# Fitting an antibody to a charged site on ribosomal protein uL24

A surface crowded with both positive and negative charges is an awkward thing to bind. A partner must pay for stripping water from those charges while also fitting the nonpolar side chains and exposed backbone between them. Such a site, built from strands and loops, was the target here on bacterial large ribosomal subunit protein uL24. The binder was an antibody Fv.

Target sequence: MAGSWLLKKDDIVMVMKGRERGKKGKVLAFYPDQDSITVEKLNLYKRHMKPSGQNKGGIVEKEGKIHYSNVLLVCDKCGKGVRVKSKKLEDGSRVRVCRKCGDAIDKI

Starting binder: VH: EVQLVESGAEVKKPGSSVKVSCKASGGTTDIVVISWVRQAPGQGLEWMGRILVDEGGTRYAQKFQGRVTITADESTSTAYMELSSLRSEDTAVYYCARSLVTRRHTELRYWGQGTTVTVSS VL: QSALTQPASVSGSLGQSVTISCTGTSSNMGEGHSVSWYQQHPGKAPNLMIYDSNRPSGVSNRFSGSKSGNTASLTISGLQAEDEADYYCSSSKIFSPFVFGGGTKLTVL

This is the structural model for those sequences.
Amino acid sequence: MAGSWLLKKDDIVMVMKGRERGKKGKVLAFYPDQDSITVEKLNLYKRHMKPSGQNKGGIVEKEGKIHYSNVLLVCDKCGKGVRVKSKKLEDGSRVRVCRKCGDAIDKI
Amino acid sequence: EVQLVESGAEVKKPGSSVKVSCKASGGTTDIVVISWVRQAPGQGLEWMGRILVDEGGTRYAQKFQGRVTITADESTSTAYMELSSLRSEDTAVYYCARSLVTRRHTELRYWGQGTTVTVSS
Amino acid sequence: QSALTQPASVSGSLGQSVTISCTGTSSNMGEGHSVSWYQQHPGKAPNLMIYDSNRPSGVSNRFSGSKSGNTASLTISGLQAEDEADYYCSSSKIFSPFVFGGGTKLTVL
Repeated sequence: MAGSWLLKKDDIVMVMKGRERGKKGKVLAFYPDQDSITVEKLNLYKRHMKPSGQNKGGIVEKEGKIHYSNVLLVCDKCGKGVRVKSKKLEDGSRVRVCRKCGDAIDKI
Repeated sequence: EVQLVESGAEVKKPGSSVKVSCKASGGTTDIVVISWVRQAPGQGLEWMGRILVDEGGTRYAQKFQGRVTITADESTSTAYMELSSLRSEDTAVYYCARSLVTRRHTELRYWGQGTTVTVSS
Repeated sequence: QSALTQPASVSGSLGQSVTISCTGTSSNMGEGHSVSWYQQHPGKAPNLMIYDSNRPSGVSNRFSGSKSGNTASLTISGLQAEDEADYYCSSSKIFSPFVFGGGTKLTVL
């Protein structure tokens, strides 16, 4: 499960398996009990929402869950999903580093 | 406490290759970033590329892409720079330098003594 | 061709102050870029003098650095004879390529 602790909300990830393979999107939410995330505008499904109270109902699209083992962080320089490693810097802070090119994933 | 010692001067013919070594000693961090910087006679400093010694990740300046190869041997704390297809304009002093990297800064803190490479027929 | 623009030379009298400028673009000197200054005497390796606004241990407090927009400045006060050297600025982001200015020869009169 080491890969799951490296993901953060708003990370850009690439889906590595399934019908969304090769697509990128922003991580929206985490579902730890299911080892899953939702990714903005990916794995969408349609659902009929019944009217209730002041809610009009209708057809809405929702992001379905994607197991985090099926995504990789996107490195801007490499332009694709990459493996990363956490590295300790000279000031004691840590940064996620692309294992392909060595660039930082984290925005500074 | 950090020291960088480079290999000795080289005289090369056009079309050949040169490989300069840079042995690092001292230091206590998880990350070692070695850059190579050259300076032709009477000219300014020119960054060639860098390597993350433990990961092997490299970046090269566009001018040198395809001719430069930077490698490292973590067990000996030594970085290497190889420049191929040498021309007379590659005559220069070649420096290695170690970065100190924080979230805010990435400066070339420690410098080797320089290796003179002369390319002549 | 230098990515960062420095004056080719500057001069100042003993005891006075000089400022060396270093100008880039938003893409190589903008937000998030760290700027460093190096001093080089003839025949010697460069020596780090300033990183952003900080001095390494052993560097005189006569040296200071600043940055505004896409322009960084090195100021040397109380000029001394040994300050006569070449000065280079550089810019980089963490782990990304460095770029250097073309260098400035400082003459102390």

Every structure and binding outcome below was predicted from modeled complexes, and none was measured. Binder residues are labeled heavy or light, and numbering is sequential along each chain rather than by an antibody scheme.

In the starting model, CDR-H2 supplied charge pairs: heavy R50 and R59 with target D103, heavy D54 with target K87, and heavy E55 with target K85, K87 and R99. CDR-H3 ran along target E90 to R94, CDR-H1 touched target K87 and E90, and CDR-L3 covered a largely nonpolar patch. Each round compared a variant with the baseline, meaning the best design up to that point.

## Round 1: light I94L

Light I94L had essentially no effect on predicted binding. This CDR-L3 isoleucine had rested on target L89, whereas leucine, which branches farther from the backbone, reached target A104 and I108. Elsewhere, heavy R103 gained a salt bridge to target D106 but also approached the like charge of target K8. These exchanges may have balanced out, and the starting design remained the baseline.

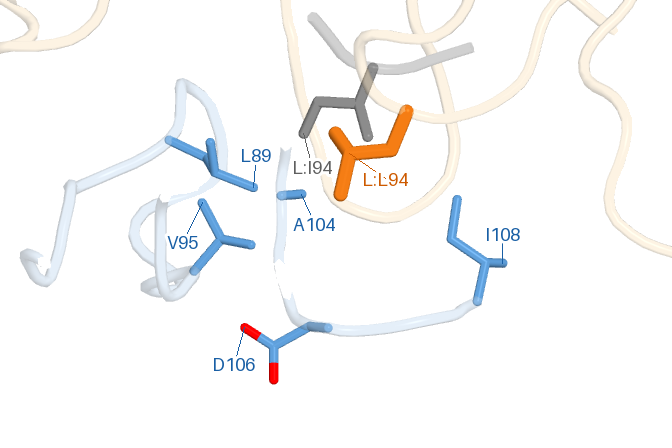
Light I94L, with the old side chain in gray, the new one in orange, and target residues including L89, A104 and I108 in blue. Dashes in these pictures mark polar contacts in a single prediction; the description keeps to bonds found in a majority of the models.

## Round 2: heavy R103K

The binder carrying heavy R103K roughly matched the baseline in modeled binding. Lysine preserved this CDR-H3 position's backbone hydrogen bond to target D91, its packing on S93 and its hydrogen bond to the R94 backbone, and added contact with target I108. Either long, positive side chain apparently served. The edit was not kept.

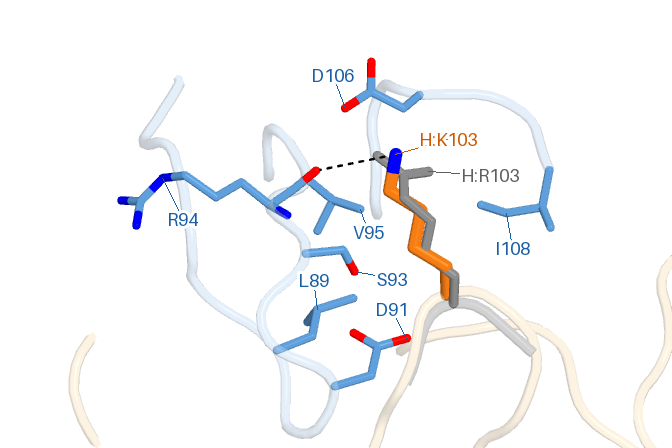
Heavy R103K beside target D91, S93, R94 and I108.

## Round 3: heavy T102S/R103V

Heavy T102S/R103V was predicted to make a far looser binder and was dropped. Heavy T102 had lain against target E90 and D91, with heavy R103 continuing along the target to R94. The variant could not be placed reliably, so its contacts were unknown. Serine lacks threonine's methyl group and valine lacks arginine's reach and charge, but their effects could not be separated.

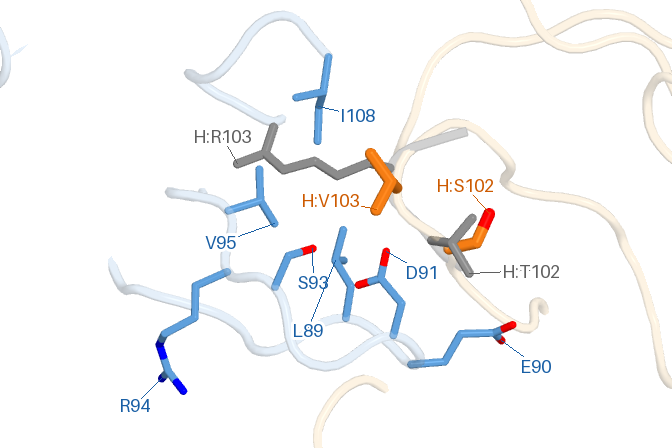
Heavy T102S/R103V near target E90, D91, S93 and R94.

## Round 4: heavy T29Y/R103M

Heavy T29Y/R103M weakened predicted binding, leaving the baseline unchanged. In CDR-H1, heavy T29 had packed against target E90 and hydrogen-bonded to it. Tyrosine carries its hydroxyl much farther out, while methionine at heavy 103 keeps much of arginine's length without its hydrogen-bond donors. Either might have disturbed the polar fit, though no dependable model of the complex emerged to show how.

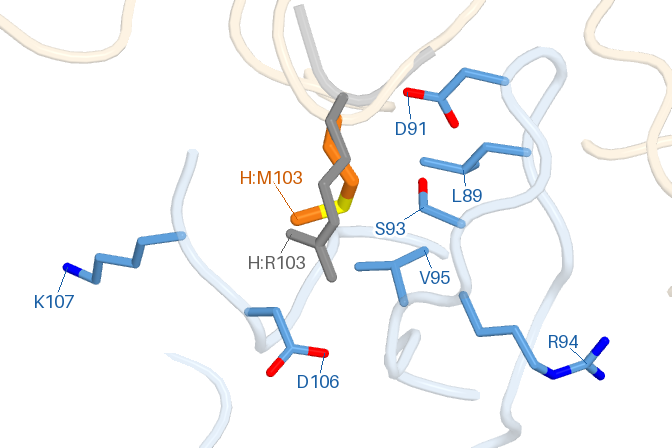
Heavy R103M, one of the paired edits, with target D91, S93, R94 and D106.

## Round 5: heavy R50T

With heavy R50T, the binder fell far below the baseline in computed binding and was set aside. This CDR-H2 arginine had done two jobs, forming a salt bridge with target D103 and a hydrogen bond to the target C101 backbone. The variant's position was uncertain, but a short, neutral threonine could probably replace neither interaction.

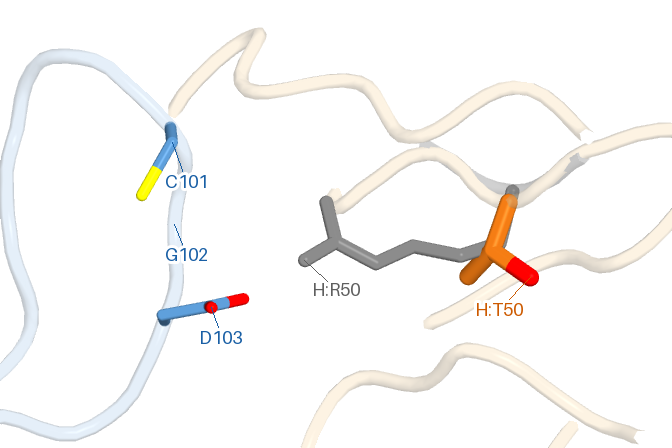
Heavy R50T laid onto the earlier design's pose, with target C101, G102 and D103.

## Round 6: heavy E55R

Heavy E55R gave a looser binder in the prediction and was not retained. The CDR-H2 glutamate had paired with target K85, K87 and R99. Arginine would put a positive charge into that already positive cluster, so repulsion was a reasonable inference, although the new contacts could not be established.

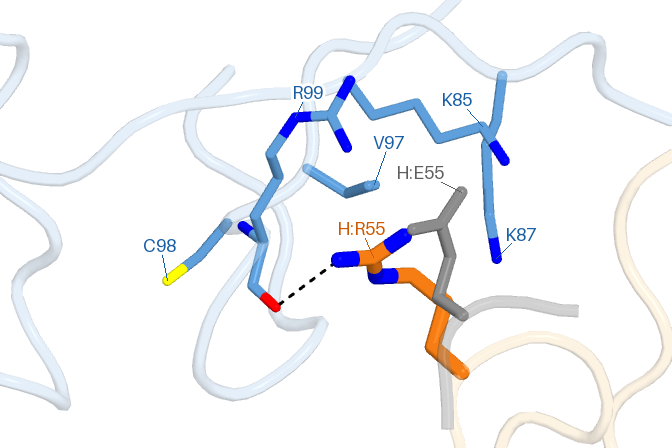
Heavy E55R with target K85, K87 and R99.

## Round 7: heavy L100G

Heavy L100G left predicted binding about the same. The CDR-H3 leucine had leaned on target E90, which glycine only grazed. Heavy T102 also lost its packing there, while heavy V101 gained a backbone hydrogen bond to the same glutamate. That bond may have compensated, or the lost packing may have been worth little. The baseline kept its leucine.

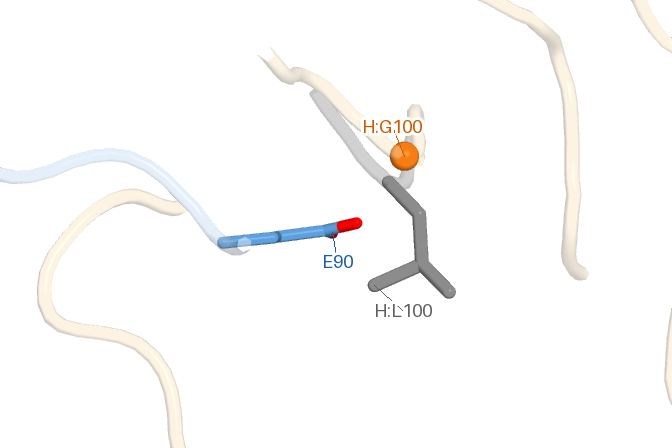
Heavy L100G next to target E90.

## Round 8: heavy T102Y

The heavy T102Y variant was predicted to underperform the baseline by a wide margin, so threonine stayed. That compact side chain had fitted against the target loop at E90 and D91. A bulky aromatic ring may have crowded the loop and disturbed the neighboring backbone hydrogen bonds, but the modeled arrangement was too uncertain to confirm it.

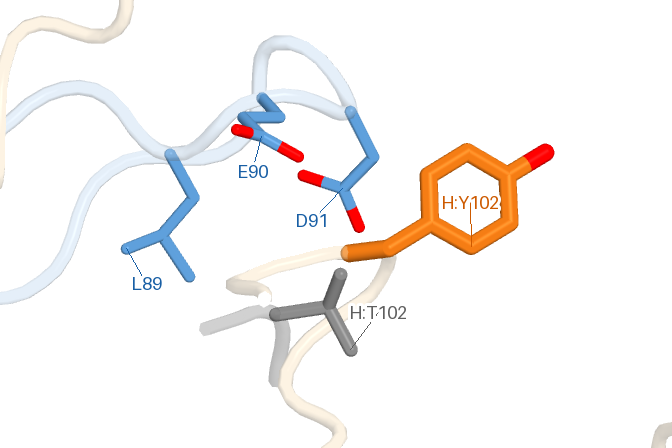
Heavy T102Y alongside target L89, E90 and D91.

## Round 9: heavy R50L

Heavy R50L reduced computed binding and was discarded. The variant had no trustworthy placement on the target. Leucine offers nonpolar bulk, but it cannot pair with target D103 or donate a side-chain hydrogen bond to target C101. As with threonine, the loss of arginine's charged tip was a plausible cause.

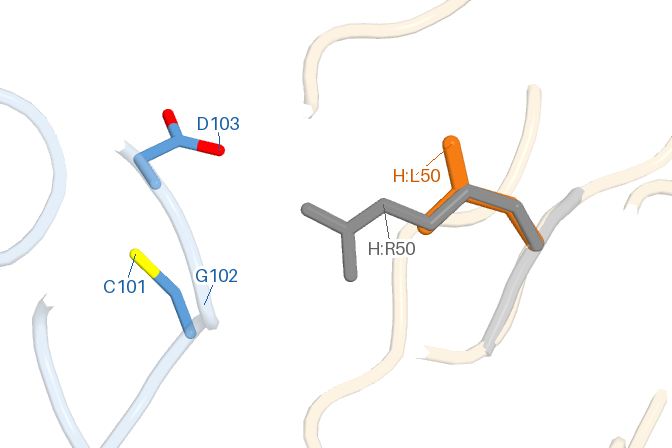
Heavy R50L superimposed on the earlier design's pose, near target C101, G102 and D103.

## Round 10: heavy R59E/light S96R

Heavy R59E/light S96R made the binder much looser by prediction, and neither edit was kept. Heavy R59 in CDR-H2 had formed a salt bridge with target D103 while lying near the positive target K77. Glutamate might suit the lysine but would repel the aspartate. Light S96 in CDR-L3 had made no consistent target contact, and a large arginine there could have caused trouble of its own. With the binding geometry unresolved, neither edit could be singled out.

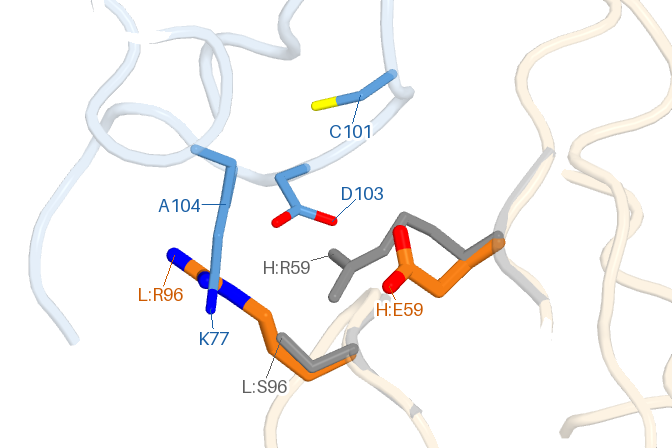
Heavy R59E/light S96R laid onto the earlier design's pose, with target K77, C101, D103 and A104.

## Round 11: light F95E

The binder bearing light F95E trailed far behind the baseline in predicted binding and was dropped. The CDR-L3 phenylalanine had covered target V95, V97, D103 and A104. No clear bound arrangement was found for the variant. Glutamate would give up the ring's packing and bring a negative charge to a mostly nonpolar patch beside an aspartate, both probably costly.

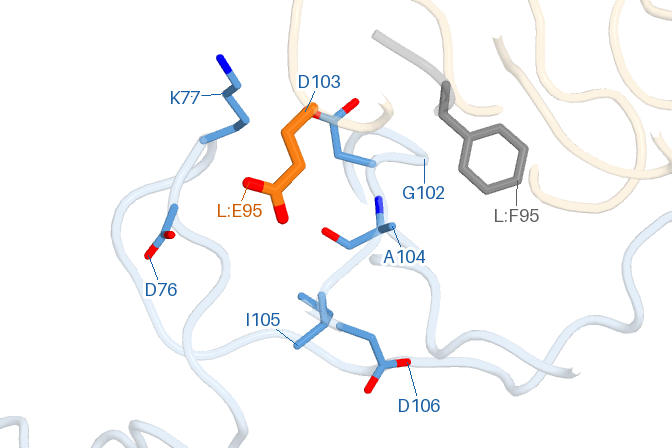
Light F95E overlaid on the earlier design's pose, with target K77, D103, A104 and D106.

## Round 12: heavy D30V

Heavy D30V was predicted to make a tighter binder. The CDR-H1 aspartate had only brushed target K87 and K88, whereas valine settled against target E90, and heavy T29 gave up its own packing there. The edit may have helped by replacing a poorly paired negative charge near that glutamate with a small nonpolar surface. This variant became the baseline.

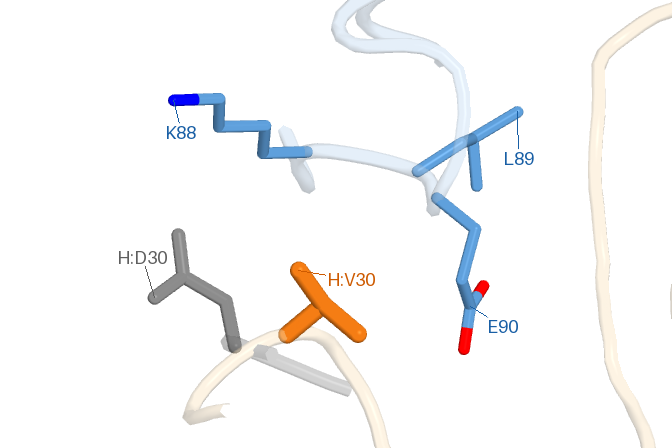
Heavy D30V with target K88, L89 and E90.

## Round 13: light I94L

Light I94L, now added to heavy D30V, improved predicted binding. In this baseline, isoleucine had touched target L89 and I108. Leucine packed on target A104 and I108, while light F95 lost its contact with target A104.

Leucine had reached the same partners in round 1 without benefit, so its contacts did not readily explain the difference. An edit's value can depend on the rest of the binder. Both edits were carried forward.

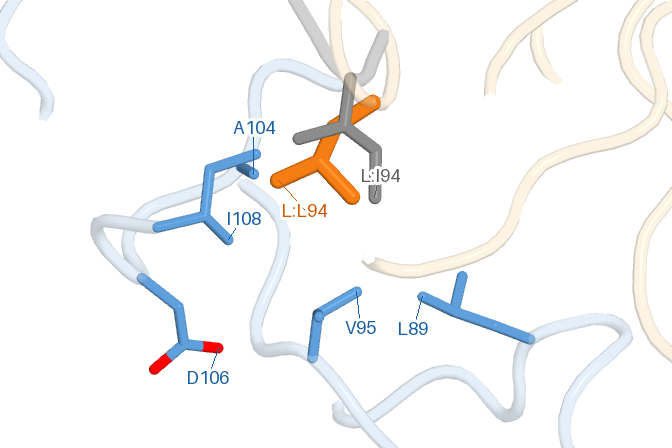
Light I94L among target L89, V95, A104 and I108.

## Round 14: light F95T

The light F95T variant underperformed the baseline in modeled binding and was not kept. Phenylalanine had by now spanned target L89, V95 and V97, but threonine met only target A104. CDR-H2 contacts also shifted: heavy R50 lost its hydrogen bond to target C101, heavy L52 moved from target G102 to D103, and heavy E55 gained packing on target V97 and G102. Together with round 11, this suggested that the patch needed a large hydrophobic side chain.

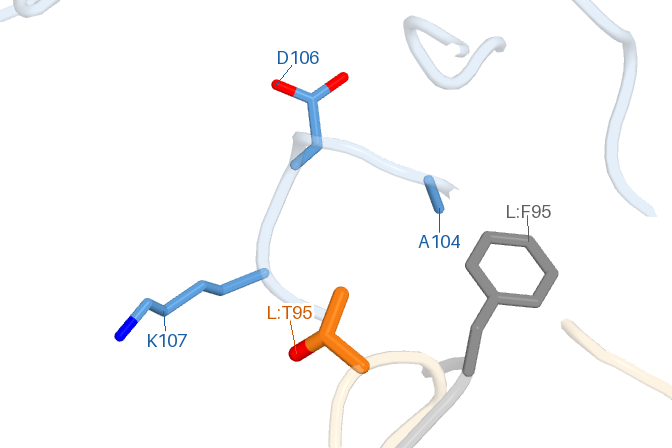
Light F95T with target A104, D106 and K107, the old binder laid onto the new pose.

## Round 15: heavy I31L

Heavy I31L was expected to make the binder neither tighter nor looser. The CDR-H1 isoleucine had rested against target K87, and leucine found no lasting partner. Heavy L52 and light F95 both picked up contact with that lysine, perhaps offsetting this loss and the packing lost at target D103 and V95. The baseline stood.

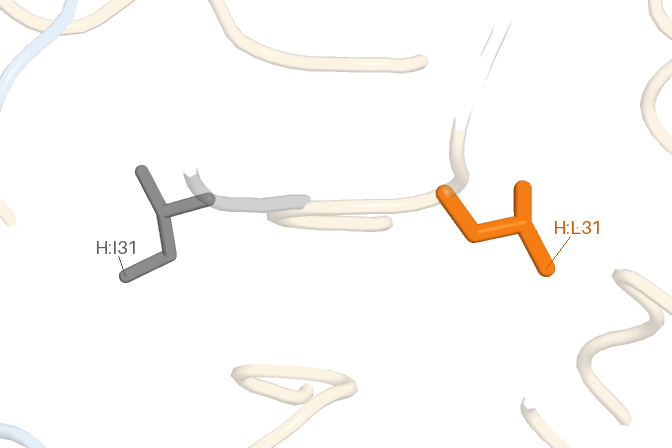
Heavy I31L, the old binder laid onto the new pose, with no target residue near enough to draw.

## Round 16: heavy R50Y

Heavy R50Y weakened computed binding and was set aside. Arginine had engaged target C101, G102 and D103, while tyrosine merely skimmed the aspartate. Heavy D54 also lost its salt bridge to target K87, and new contacts, including a backbone hydrogen bond between heavy I31 and target K88, apparently fell short of compensating. Small polar, aliphatic and aromatic replacements had all fared worse, pointing to arginine's combination of charge, reach and hydrogen bonding.

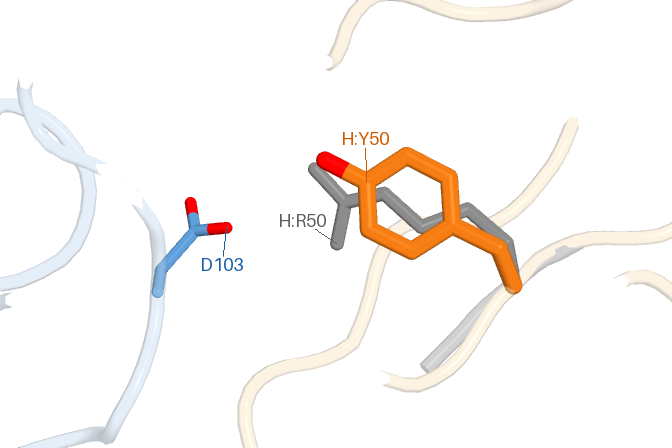
Heavy R50Y near target D103, with the old binder superimposed on the new pose.

## Round 17: heavy T58L

The binder carrying heavy T58L was about level with the baseline in predicted binding, and threonine was retained. This CDR-H2 residue had made only glancing contact with target K100 and C101. With leucine, its backbone hydrogen-bonded to that of target C101, an interaction that did not directly use the new side chain. Heavy E55 gained packing on target K85 while light F95 lost target V95, so the changes may have canceled.

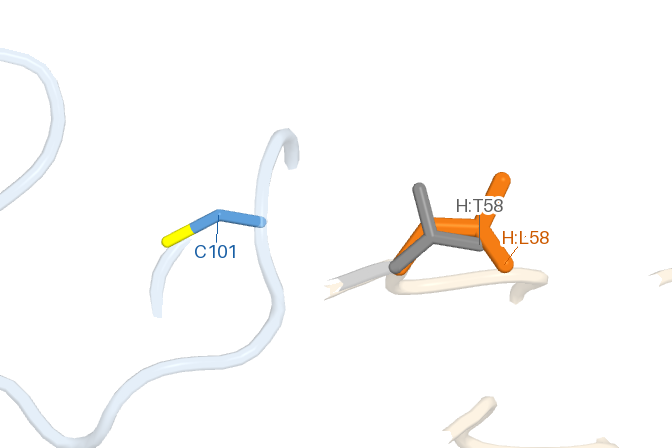
Heavy T58L beside target C101.

## Round 18: heavy V32K/G57A

Heavy V32K/G57A yielded a tighter binder in the prediction, and both edits were kept. In CDR-H1, heavy V32 had lacked a regular target contact, and lysine only just reached target K87 and E90. In CDR-H2, heavy G57 had hovered at the edge of target K100 to G102, whereas alanine packed on target C101.

Heavy T58 gained a backbone hydrogen bond with the target K100 backbone. Heavy L52 and light F95 closed on target K87, which lost its packing with heavy I31 and its salt bridge to heavy D54, and light F95 left target V95. Alanine's methyl group may have seated CDR-H2 more snugly, and lysine may have felt some attraction to target E90, but neither edit was tested alone.

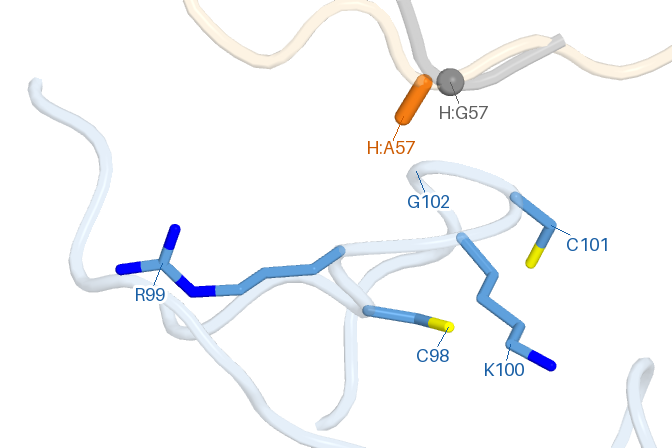
Heavy G57A, one of the paired edits, with target R99, K100, C101 and G102.

## The final design and what the target favors

The best design combined heavy D30V/V32K/G57A with light I94L. It was predicted to bind far better than the start, with moderate confidence in its modeled interface.

Final binder: VH: EVQLVESGAEVKKPGSSVKVSCKASGGTTVIKVISWVRQAPGQGLEWMGRILVDEGATRYAQKFQGRVTITADESTSTAYMELSSLRSEDTAVYYCARSLVTRRHTELRYWGQGTTVTVSS VL: QSALTQPASVSGSLGQSVTISCTGTSSNMGEGHSVSWYQQHPGKAPNLMIYDSNRPSGVSNRFSGSKSGNTASLTISGLQAEDEADYYCSSSKLFSPFVFGGGTKLTVL

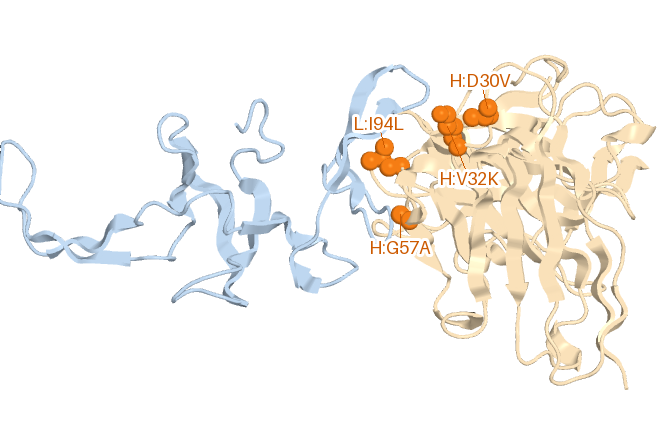
The whole final complex, with the target in pale blue, the binder in pale orange and side chains that differ from the start as orange spheres.

The predictions favored matched charges in CDR-H2. The clearest case was arginine at heavy 50, engaging target D103 and the C101 backbone, with glutamate at heavy 55 facing target K85 and K87. Heavy R59 also paired with target D103, though it was never changed alone. In CDR-L3, they favored hydrophobic coverage: phenylalanine at light 95 over target L89 and V97 and, once heavy V30 was present, leucine at light 94 against target A104 and I108.

Along target E90 to R94, the favored designs kept the CDR-H3 backbone hydrogen bonds, a compact threonine at heavy 102, and arginine or lysine at heavy 103. Valine was preferred to aspartate at heavy 30, and heavy K32 and A57 were favored as a pair. The substitutions tried at heavy 31, 58 and 100 made little difference.

The predictions argued against a neutral residue at heavy 50, a positive charge at heavy 55, a bulky ring at heavy 102, and a small polar or acidic residue at light 95.